# Antibody recognition of a bacterial FeoA-like protein

The surface covered by this antibody Fv combines helices bearing lysine, arginine and hydrophobic side chains with neighbouring strands and glycine-rich loops. It belongs to a bacterial ferrous iron transporter FeoA-like domain-containing protein.

Target sequence: MMPLTSVNPGKEVTLIDIYGGRGIRSKLYSMGLIPGVRLTVLGTRGGPILIAVNDTRLALGFGMAKRIMVE

Starting Fv: VH: QVQLVQSGAEVKKPGSSVKVSCKASGGELIFDDFSWVRQAPGQGLEYLGWIFLAPGSTKYNEKFKGRVTITADKSTSTAYMELSSLRSEDTAVYYCARGDDDSDPGITFDYWGQGTMVTVSS VL: DVVMTQSPLSLPVTLGQPASISCRSSQSLLLFGGDNYLYWFQQRPGQSPRRLIYKGSNRASGVPDRFSGSGSGTDFTLKISRVEAEDVGVYYCMQSLMNPLTFGQGTKLEIK

The two are predicted to dock like this:
């Protein structure tokens, strides 16, 4: 289990857990980022991480992405 | 209600290292993140890096790569910042900071420690 | 690095008058989805910094309503509607979108 911020671009991973309080969990859940979901890291520009989830592309700020644990 | 308490002031010689601690108390501490920022006398703020305690993940300002190491002890909710190969321009107040607001899940710097003066002189 | 440029760097103000501080970033801080990763901090003399505004326009808890943030993308403004004596200090903008996190040079607010 590793943070999303450590995943190399092109890799597909499964969201395992979100490290944070109820506010951050609720916010990420509303974006479709829930335990069990498959996501692909598309890239980074030294800050935000671009991912693909269920045919939708999302850009996550580093503060959110560091809290997403994957494998 | 979160409090960040830092270790005391240090006087160091050039070429040596310093390790500053930051202990969090109050509030819910299980998912603490700590950032380090410094301020040279009469100057502005400069970011060093952060650590997210739960997984132990870190990110650094590359200006300091090879010289700064940020670590933590989850059992005591304490973060550490070590700066090596000290130079006179590293003389500064070193602050730790963290976020505690779920409505803003980024790095927010809601709470700041009292600061630790590090003086580098011959 | 994202360069954060504040204006003015020195701001003498008469008590009770408004004050305005500009912050410009070298690249957009607006992430898709509408959040601006721009923050304002106050540092009173001899004290640690204190957060005033998060994500461009949101006032932090305990911050008086005479403080407001506005702007988006690359141009941001901190306003104080009526300056009080306790507002003396240095004000910093900061971006948290790109590593390393970077601060503006600071704006020193003084009562003239």

Numbering runs sequentially along each chain, with no antibody scheme. At the start, heavy-chain F31 and F52 lie against target Y19, heavy-chain D33 forms salt bridges with target K66 and R67, and the light chain covers target G46 and P48.

Every structure here, and every gain, loss or neutral effect, is a computational estimate rather than a measurement. Each trial makes several substitutions in the parent sequence, the best design so far, so its outcome belongs to the whole set.

## CDR-H1 and CDR-H3

Trial 1 combines heavy-chain F31->Y, S103->G and P105->N, and is predicted to be advantageous. Y31 keeps an aromatic ring against target Y19 and G20 and adds a backbone hydrogen bond to R67. G103 grazes the target, while N105 gives up proline's contacts with target I24 and M64. Heavy-chain D101 gains a hydrogen bond to the backbone of target G21, perhaps because a more flexible loop settles differently. All three substitutions enter the parent sequence.

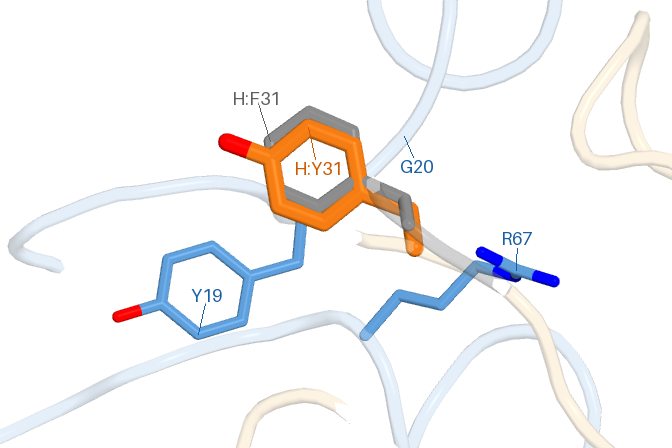
Heavy-chain F31->Y beside target Y19, G20 and R67, with the old side chain gray, the new one orange and target residues blue. In every panel, a dashed line is a polar contact in that particular model; the text counts only contacts that most of the models share.

In trial 2, heavy-chain D33->I and G103->Y with light-chain L31->N are predicted to be severely damaging. The variant cannot be placed reliably on the target, so its contacts are unknown. Isoleucine cannot reproduce the salt bridge from D33 to target K66, and asparagine probably suits target P48 less than leucine does.

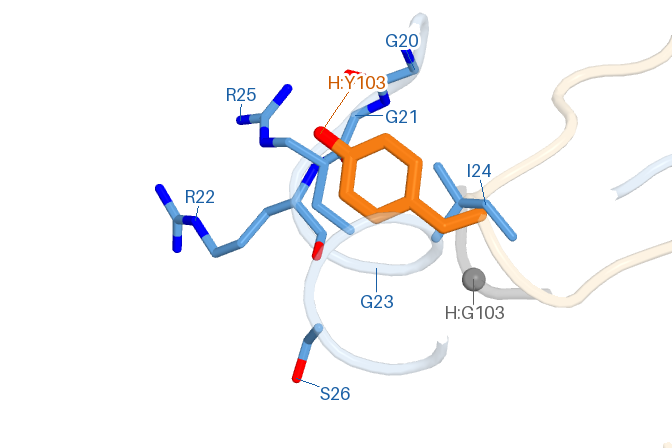
Heavy-chain G103->Y, overlaid on the earlier design's pose, beside target G20 through S26.

## CDR-L3 and the target loop around P48

Trial 3 makes heavy-chain D104->W and light-chain L97->I and M98->Y, with a damaging predicted effect. I97 still meets target P48, and Y98 rests against G47 and P48. W104 lies against target K27 and M64 but forfeits aspartate's salt bridge to K27, which may outweigh the added packing.

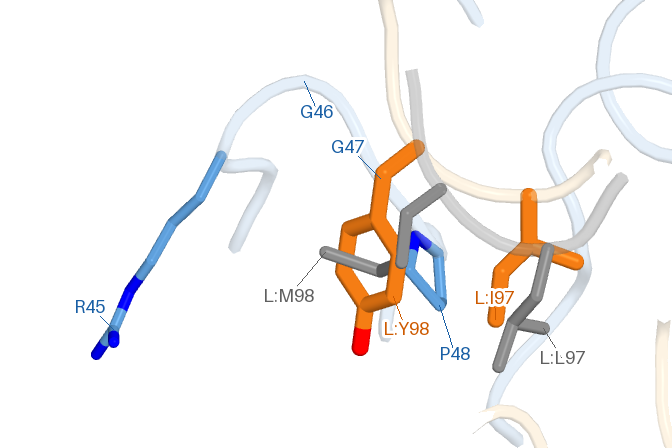
Light-chain M98->Y and L97->I beside target R45, G46, G47 and P48.

Light-chain M98->F and N99->L, in trial 4, are predicted to be advantageous. Where methionine only skims the loop, F98 settles on target P48, a favorable kind of pairing between an aromatic ring and proline. L99 keeps the backbone hydrogen bond to target G46, which needs no polar side chain, and reaches target F62 as heavy-chain W50 leaves it. Both substitutions are carried forward.

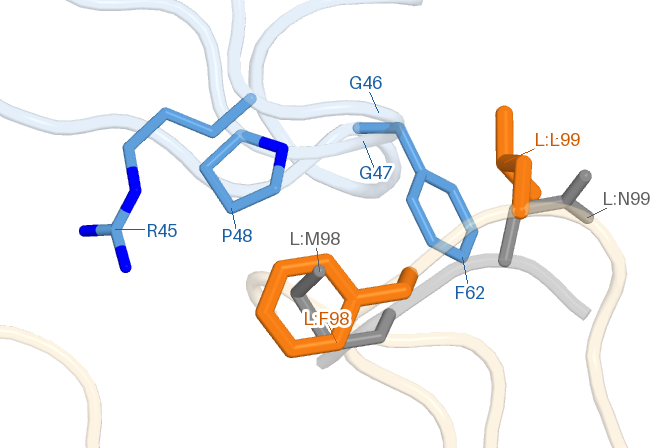
Light-chain M98->F and N99->L with target G46, P48 and F62.

## Around target Y19 and K66

Trial 5 introduces heavy-chain Y31->F and P55->L with light-chain F32->L, and is predicted to be strongly damaging. Each new residue keeps its predecessor's target partners: Y19, G20 and R67 for F31, Y19 and M69 for L55, and A59 for L32. Heavy-chain F52 loses target K66, but the contacts do not explain so large a decline.

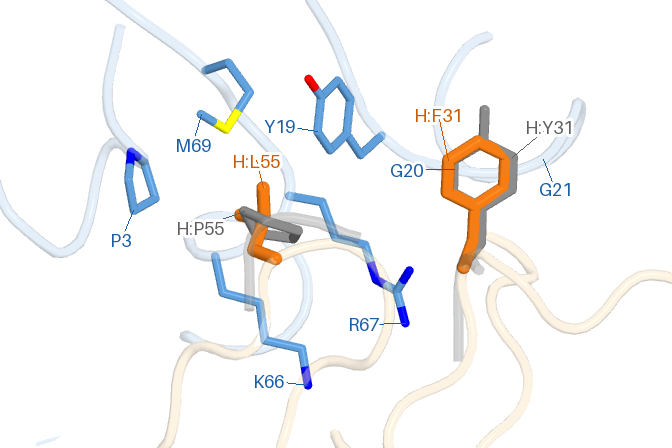
Heavy-chain Y31->F and P55->L near target Y19, G20, R67 and M69.

For trial 6, heavy-chain F52->Y and N105->M join light-chain S96->K, a set predicted to be very damaging. Y52 retains its packing and adds a hydrogen bond to target R67. However, N105, which in the current parent sequence engages target G61 through M64, gives way to a methionine with no lasting contact. K96 also finds no partner. Loosening around target F62, which heavy-chain I107 releases, is a plausible cause.

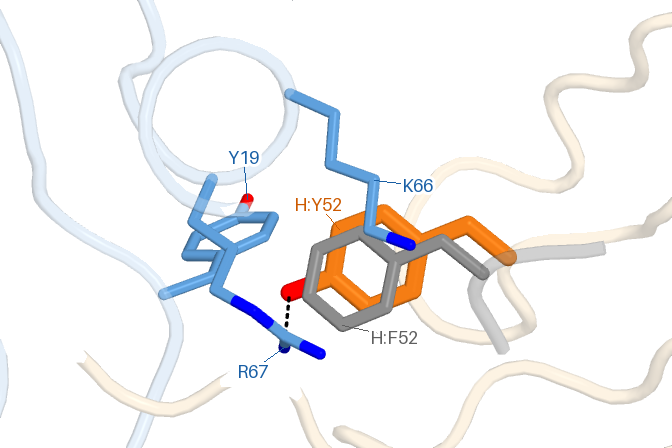
Heavy-chain F52->Y among target Y19, K66 and R67.

## The light chain beside target A59 and F62

Trial 7, light-chain F32->Q and S96->G, is predicted to be tolerated, with essentially no change, and the parent sequence stays. Q32 only brushes target A59, where phenylalanine was seated, and G96 loses a marginal contact with target F62. Heavy-chain N105 also loses its hydrogen bonds to the target backbone. These may be dispensable, or offset by light-chain L31 reaching A59 and heavy-chain W50 reaching F62.

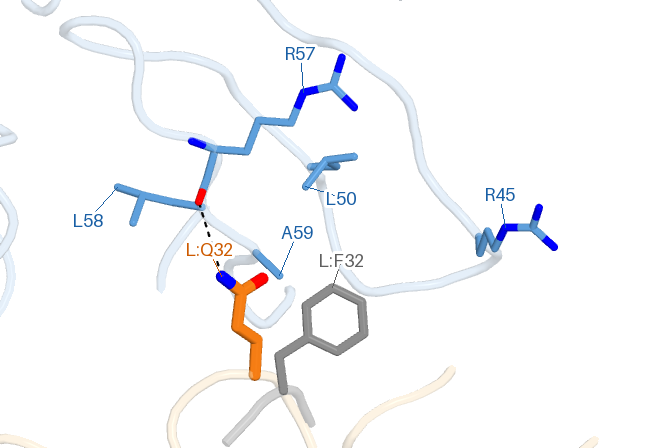
Light-chain F32->Q beside target R57, L58 and A59.

Heavy-chain G103->E with light-chain L31->M and S96->I make up trial 8, which is predicted to be damaging. M31 keeps target P48 and adds A59, but E103 finds no salt bridge and I96 loses serine's faint contact with target F62. Heavy-chain N105 again sheds hydrogen bonds. Since trial 7 tolerates that, added bulk or charge at 96 and 103 may matter more.

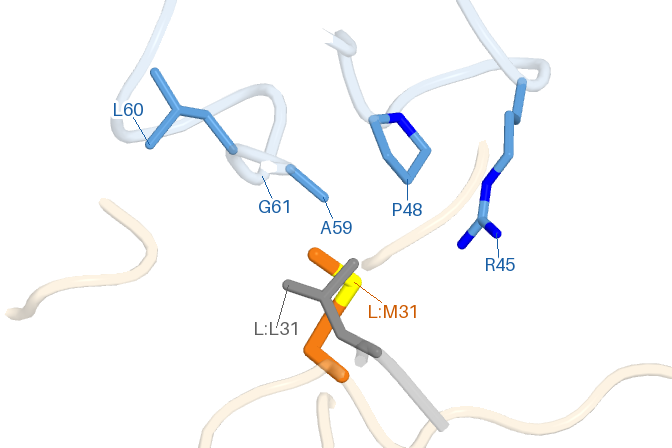
Light-chain L31->M near target P48 and A59.

## The target helix from F62 to R67

Trial 9 brings together heavy-chain F52->W and G103->D and light-chain S96->L, and the predicted damage is severe. No dependable binding arrangement emerges. All three residues grow, so crowding is possible, including where F52 fits against target Y19, K66 and R67.

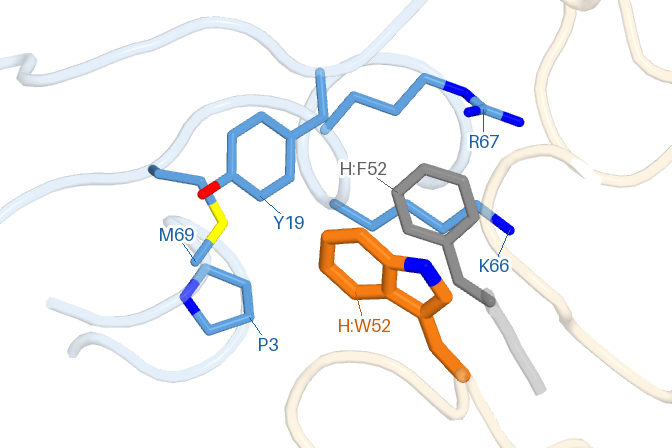
Heavy-chain F52->W with target Y19, K66, R67 and M69.

In trial 10, heavy-chain G103->D and N105->M plus light-chain F98->T are predicted to be highly damaging. D103 approaches target R67 without forming a salt bridge. M105 again lacks asparagine's contacts with target G61 through M64, and the small, polar T98 leaves target P48. Weakening both patches probably contributes.

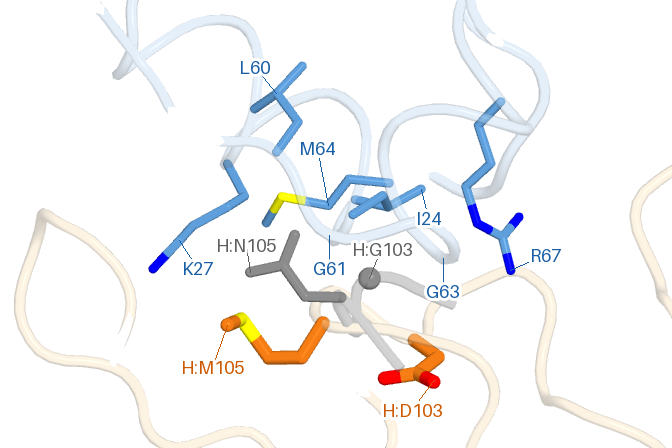
Heavy-chain N105->M and G103->D near target I24, G61, M64 and R67.

Heavy-chain Y31->T, F52->D and D104->V, in trial 11, are predicted to be strongly damaging. T31 touches target R67 and D52 forms a salt bridge with K66, but neither retains target Y19. V104 trades a backbone hydrogen bond to target M64 for packing against G23, I24 and K27. The new charge pair apparently cannot replace the aromatic cover over Y19.

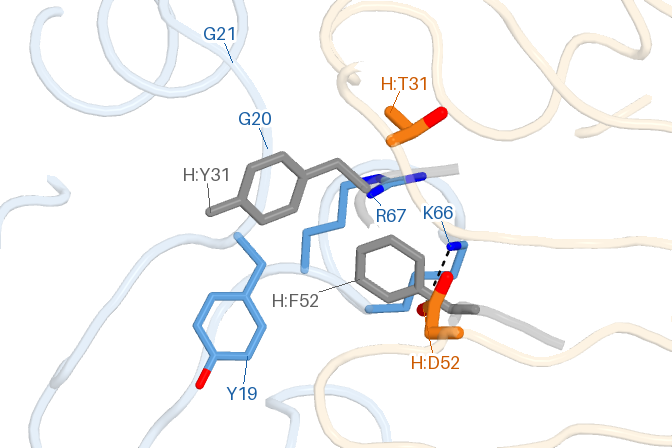
Heavy-chain Y31->T and F52->D beside target Y19, K66 and R67.

## CDR-H2 and CDR-H3

Trial 12 makes heavy-chain L53->P, P55->A and S57->T, and is predicted to be advantageous. Position 53 still has no stable target contact, A55 meets target Y19 and M69 as proline did, and T57 remains at the fringe of target P3. The contacts do not account for the gain, though relocating the proline may favor a useful loop shape. This variant becomes the parent sequence.

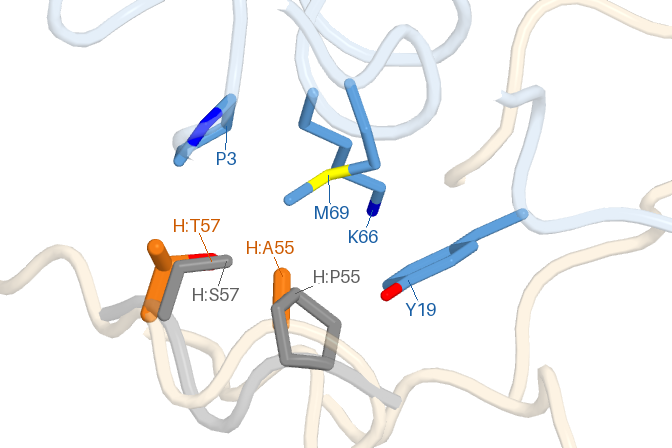
Heavy-chain P55->A and S57->T near target P3, Y19 and M69.

With heavy-chain D101->W and G106->V and light-chain F98->T, trial 13 is predicted to be severely damaging. W101 lies on target G20 and G21 but sacrifices aspartate's hydrogen bond to the G21 backbone and salt bridge to R67. V106 loses a slight contact with target G63, and T98 again leaves P48. Heavy-chain I107 and light-chain L101 both release target F62, suggesting a wider disturbance.

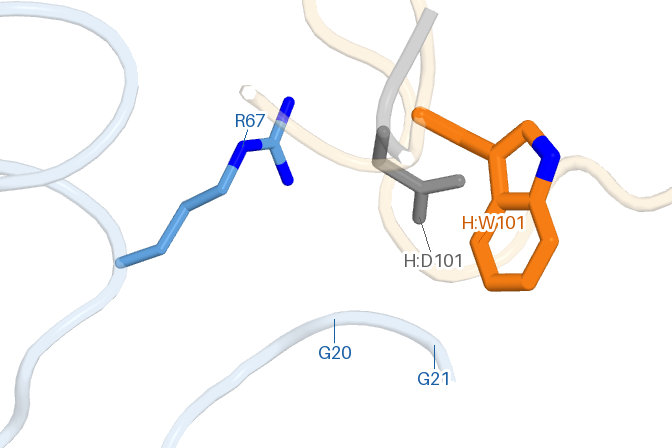
Heavy-chain D101->W beside target G20, G21 and R67.

Trial 14 combines heavy-chain A55->S, G103->A and D104->S, to damaging predicted effect. Contacts at 55 and 104 stay much the same. A103 loses glycine's backbone hydrogen bond to target K27, and heavy-chain D33 loses its salt bridge to target R67. Glycine may allow a backbone geometry that even alanine disfavors.

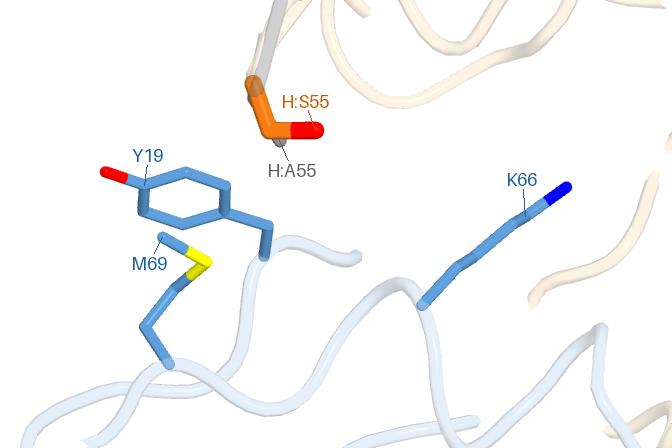
Heavy-chain A55->S near target Y19, K66 and M69.

## The patches at target Y19, P48 and F62

In trial 15, heavy-chain Y31->F, F52->I and G103->W are predicted to be very damaging. F31 preserves tyrosine's contacts, but I52 holds only target K66, losing Y19 and R67. W103 exchanges the hydrogen bond to target K27 for contact with G23 and I24. Hydrophobicity alone seems insufficient at 52, where a flat ring spans more of the surface.

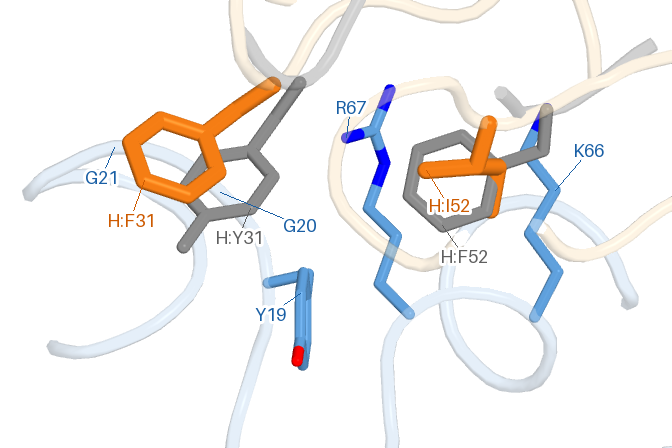
Heavy-chain Y31->F and F52->I with target Y19, G20, K66 and R67.

Heavy-chain D33->Y and F52->M accompany light-chain L99->V in trial 16, and the result is predicted to be highly damaging. The modelled complex is too uncertain for contacts to be read. As in trial 2, the carboxylate facing target K66 and R67 is gone, a likely contributor.

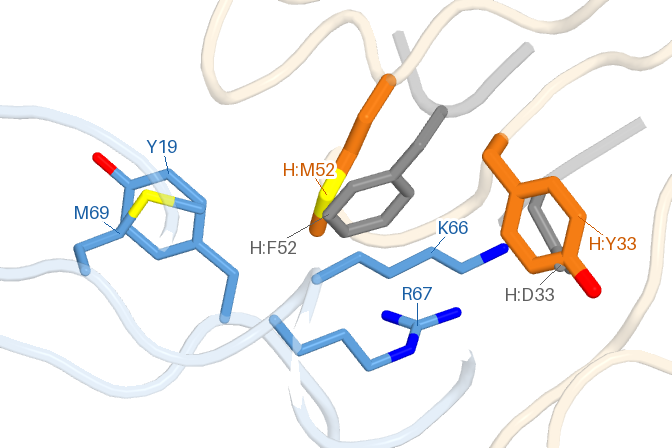
Heavy-chain F52->M and D33->Y with target Y19, K66 and R67.

Trial 17 introduces heavy-chain Y31->F and A54->G with light-chain F98->Q, and is predicted to be strongly damaging. F31 keeps target Y19 but loses G20 and R67. Without alanine's methyl group, G54 scarcely reaches Y19, and Q98 abandons target P48. Thinner packing on both patches may explain the decline.

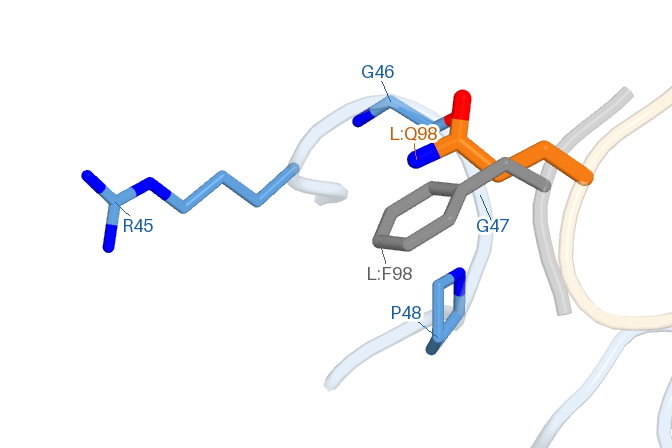
Light-chain F98->Q beside target R45, G46, G47 and P48.

For trial 18, heavy-chain F52->M and I107->F with light-chain L101->V are predicted to be damaging. M52 retains target R67 but loses Y19 and K66. F107 still meets target F62, whereas the shorter V101 no longer does. Lost packing is again the likely cost.

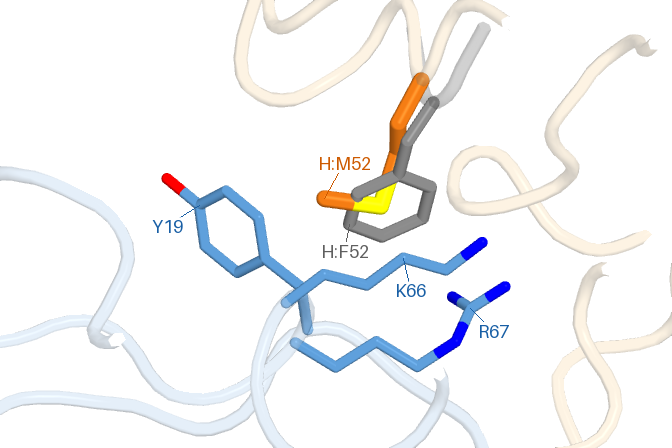
Heavy-chain F52->M among target Y19, K66 and R67.

## The whole interface

The best design is that of trial 12, which also carries the substitutions of trials 1 and 4. It is predicted to be far better than the start, and its interface is modelled with confidence.

Final Fv: VH: QVQLVQSGAEVKKPGSSVKVSCKASGGELIYDDFSWVRQAPGQGLEYLGWIFPAAGTTKYNEKFKGRVTITADKSTSTAYMELSSLRSEDTAVYYCARGDDDGDNGITFDYWGQGTMVTVSS VL: DVVMTQSPLSLPVTLGQPASISCRSSQSLLLFGGDNYLYWFQQRPGQSPRRLIYKGSNRASGVPDRFSGSGSGTDFTLKISRVEAEDVGVYYCMQSLFLPLTFGQGTKLEIK

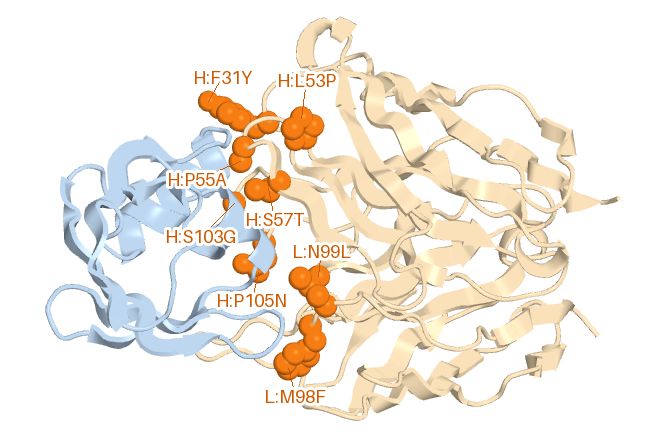
The final complex, with the target pale blue, the binder pale orange and side chains that differ from the start as orange spheres.

Around target Y19, the predictions favor heavy-chain tyrosine at 31 and phenylalanine at 52, supported by alanines at 54 and 55 in a loop carrying P53 and T57. The target's basic residues call for well-placed carboxylates: heavy-chain D33 for K66 and R67, heavy-chain D101 for R67, and light-chain D35 for K27. In CDR-H3, G103 and N105 are favored.

Target P48 and F62 are best served by nonpolar side chains. Light-chain L31, L97 and F98 cover P48, while light-chain L99 and L101 and heavy-chain I107 surround F62.

The predictions disfavor sets that remove heavy-chain D33 or D101, replace heavy-chain Y31 or F52, add a side chain at heavy-chain 103, enlarge light-chain S96, or put threonine or glutamine at light-chain 98. No substitution is tested alone, so each of these preferences remains an inference from combinations.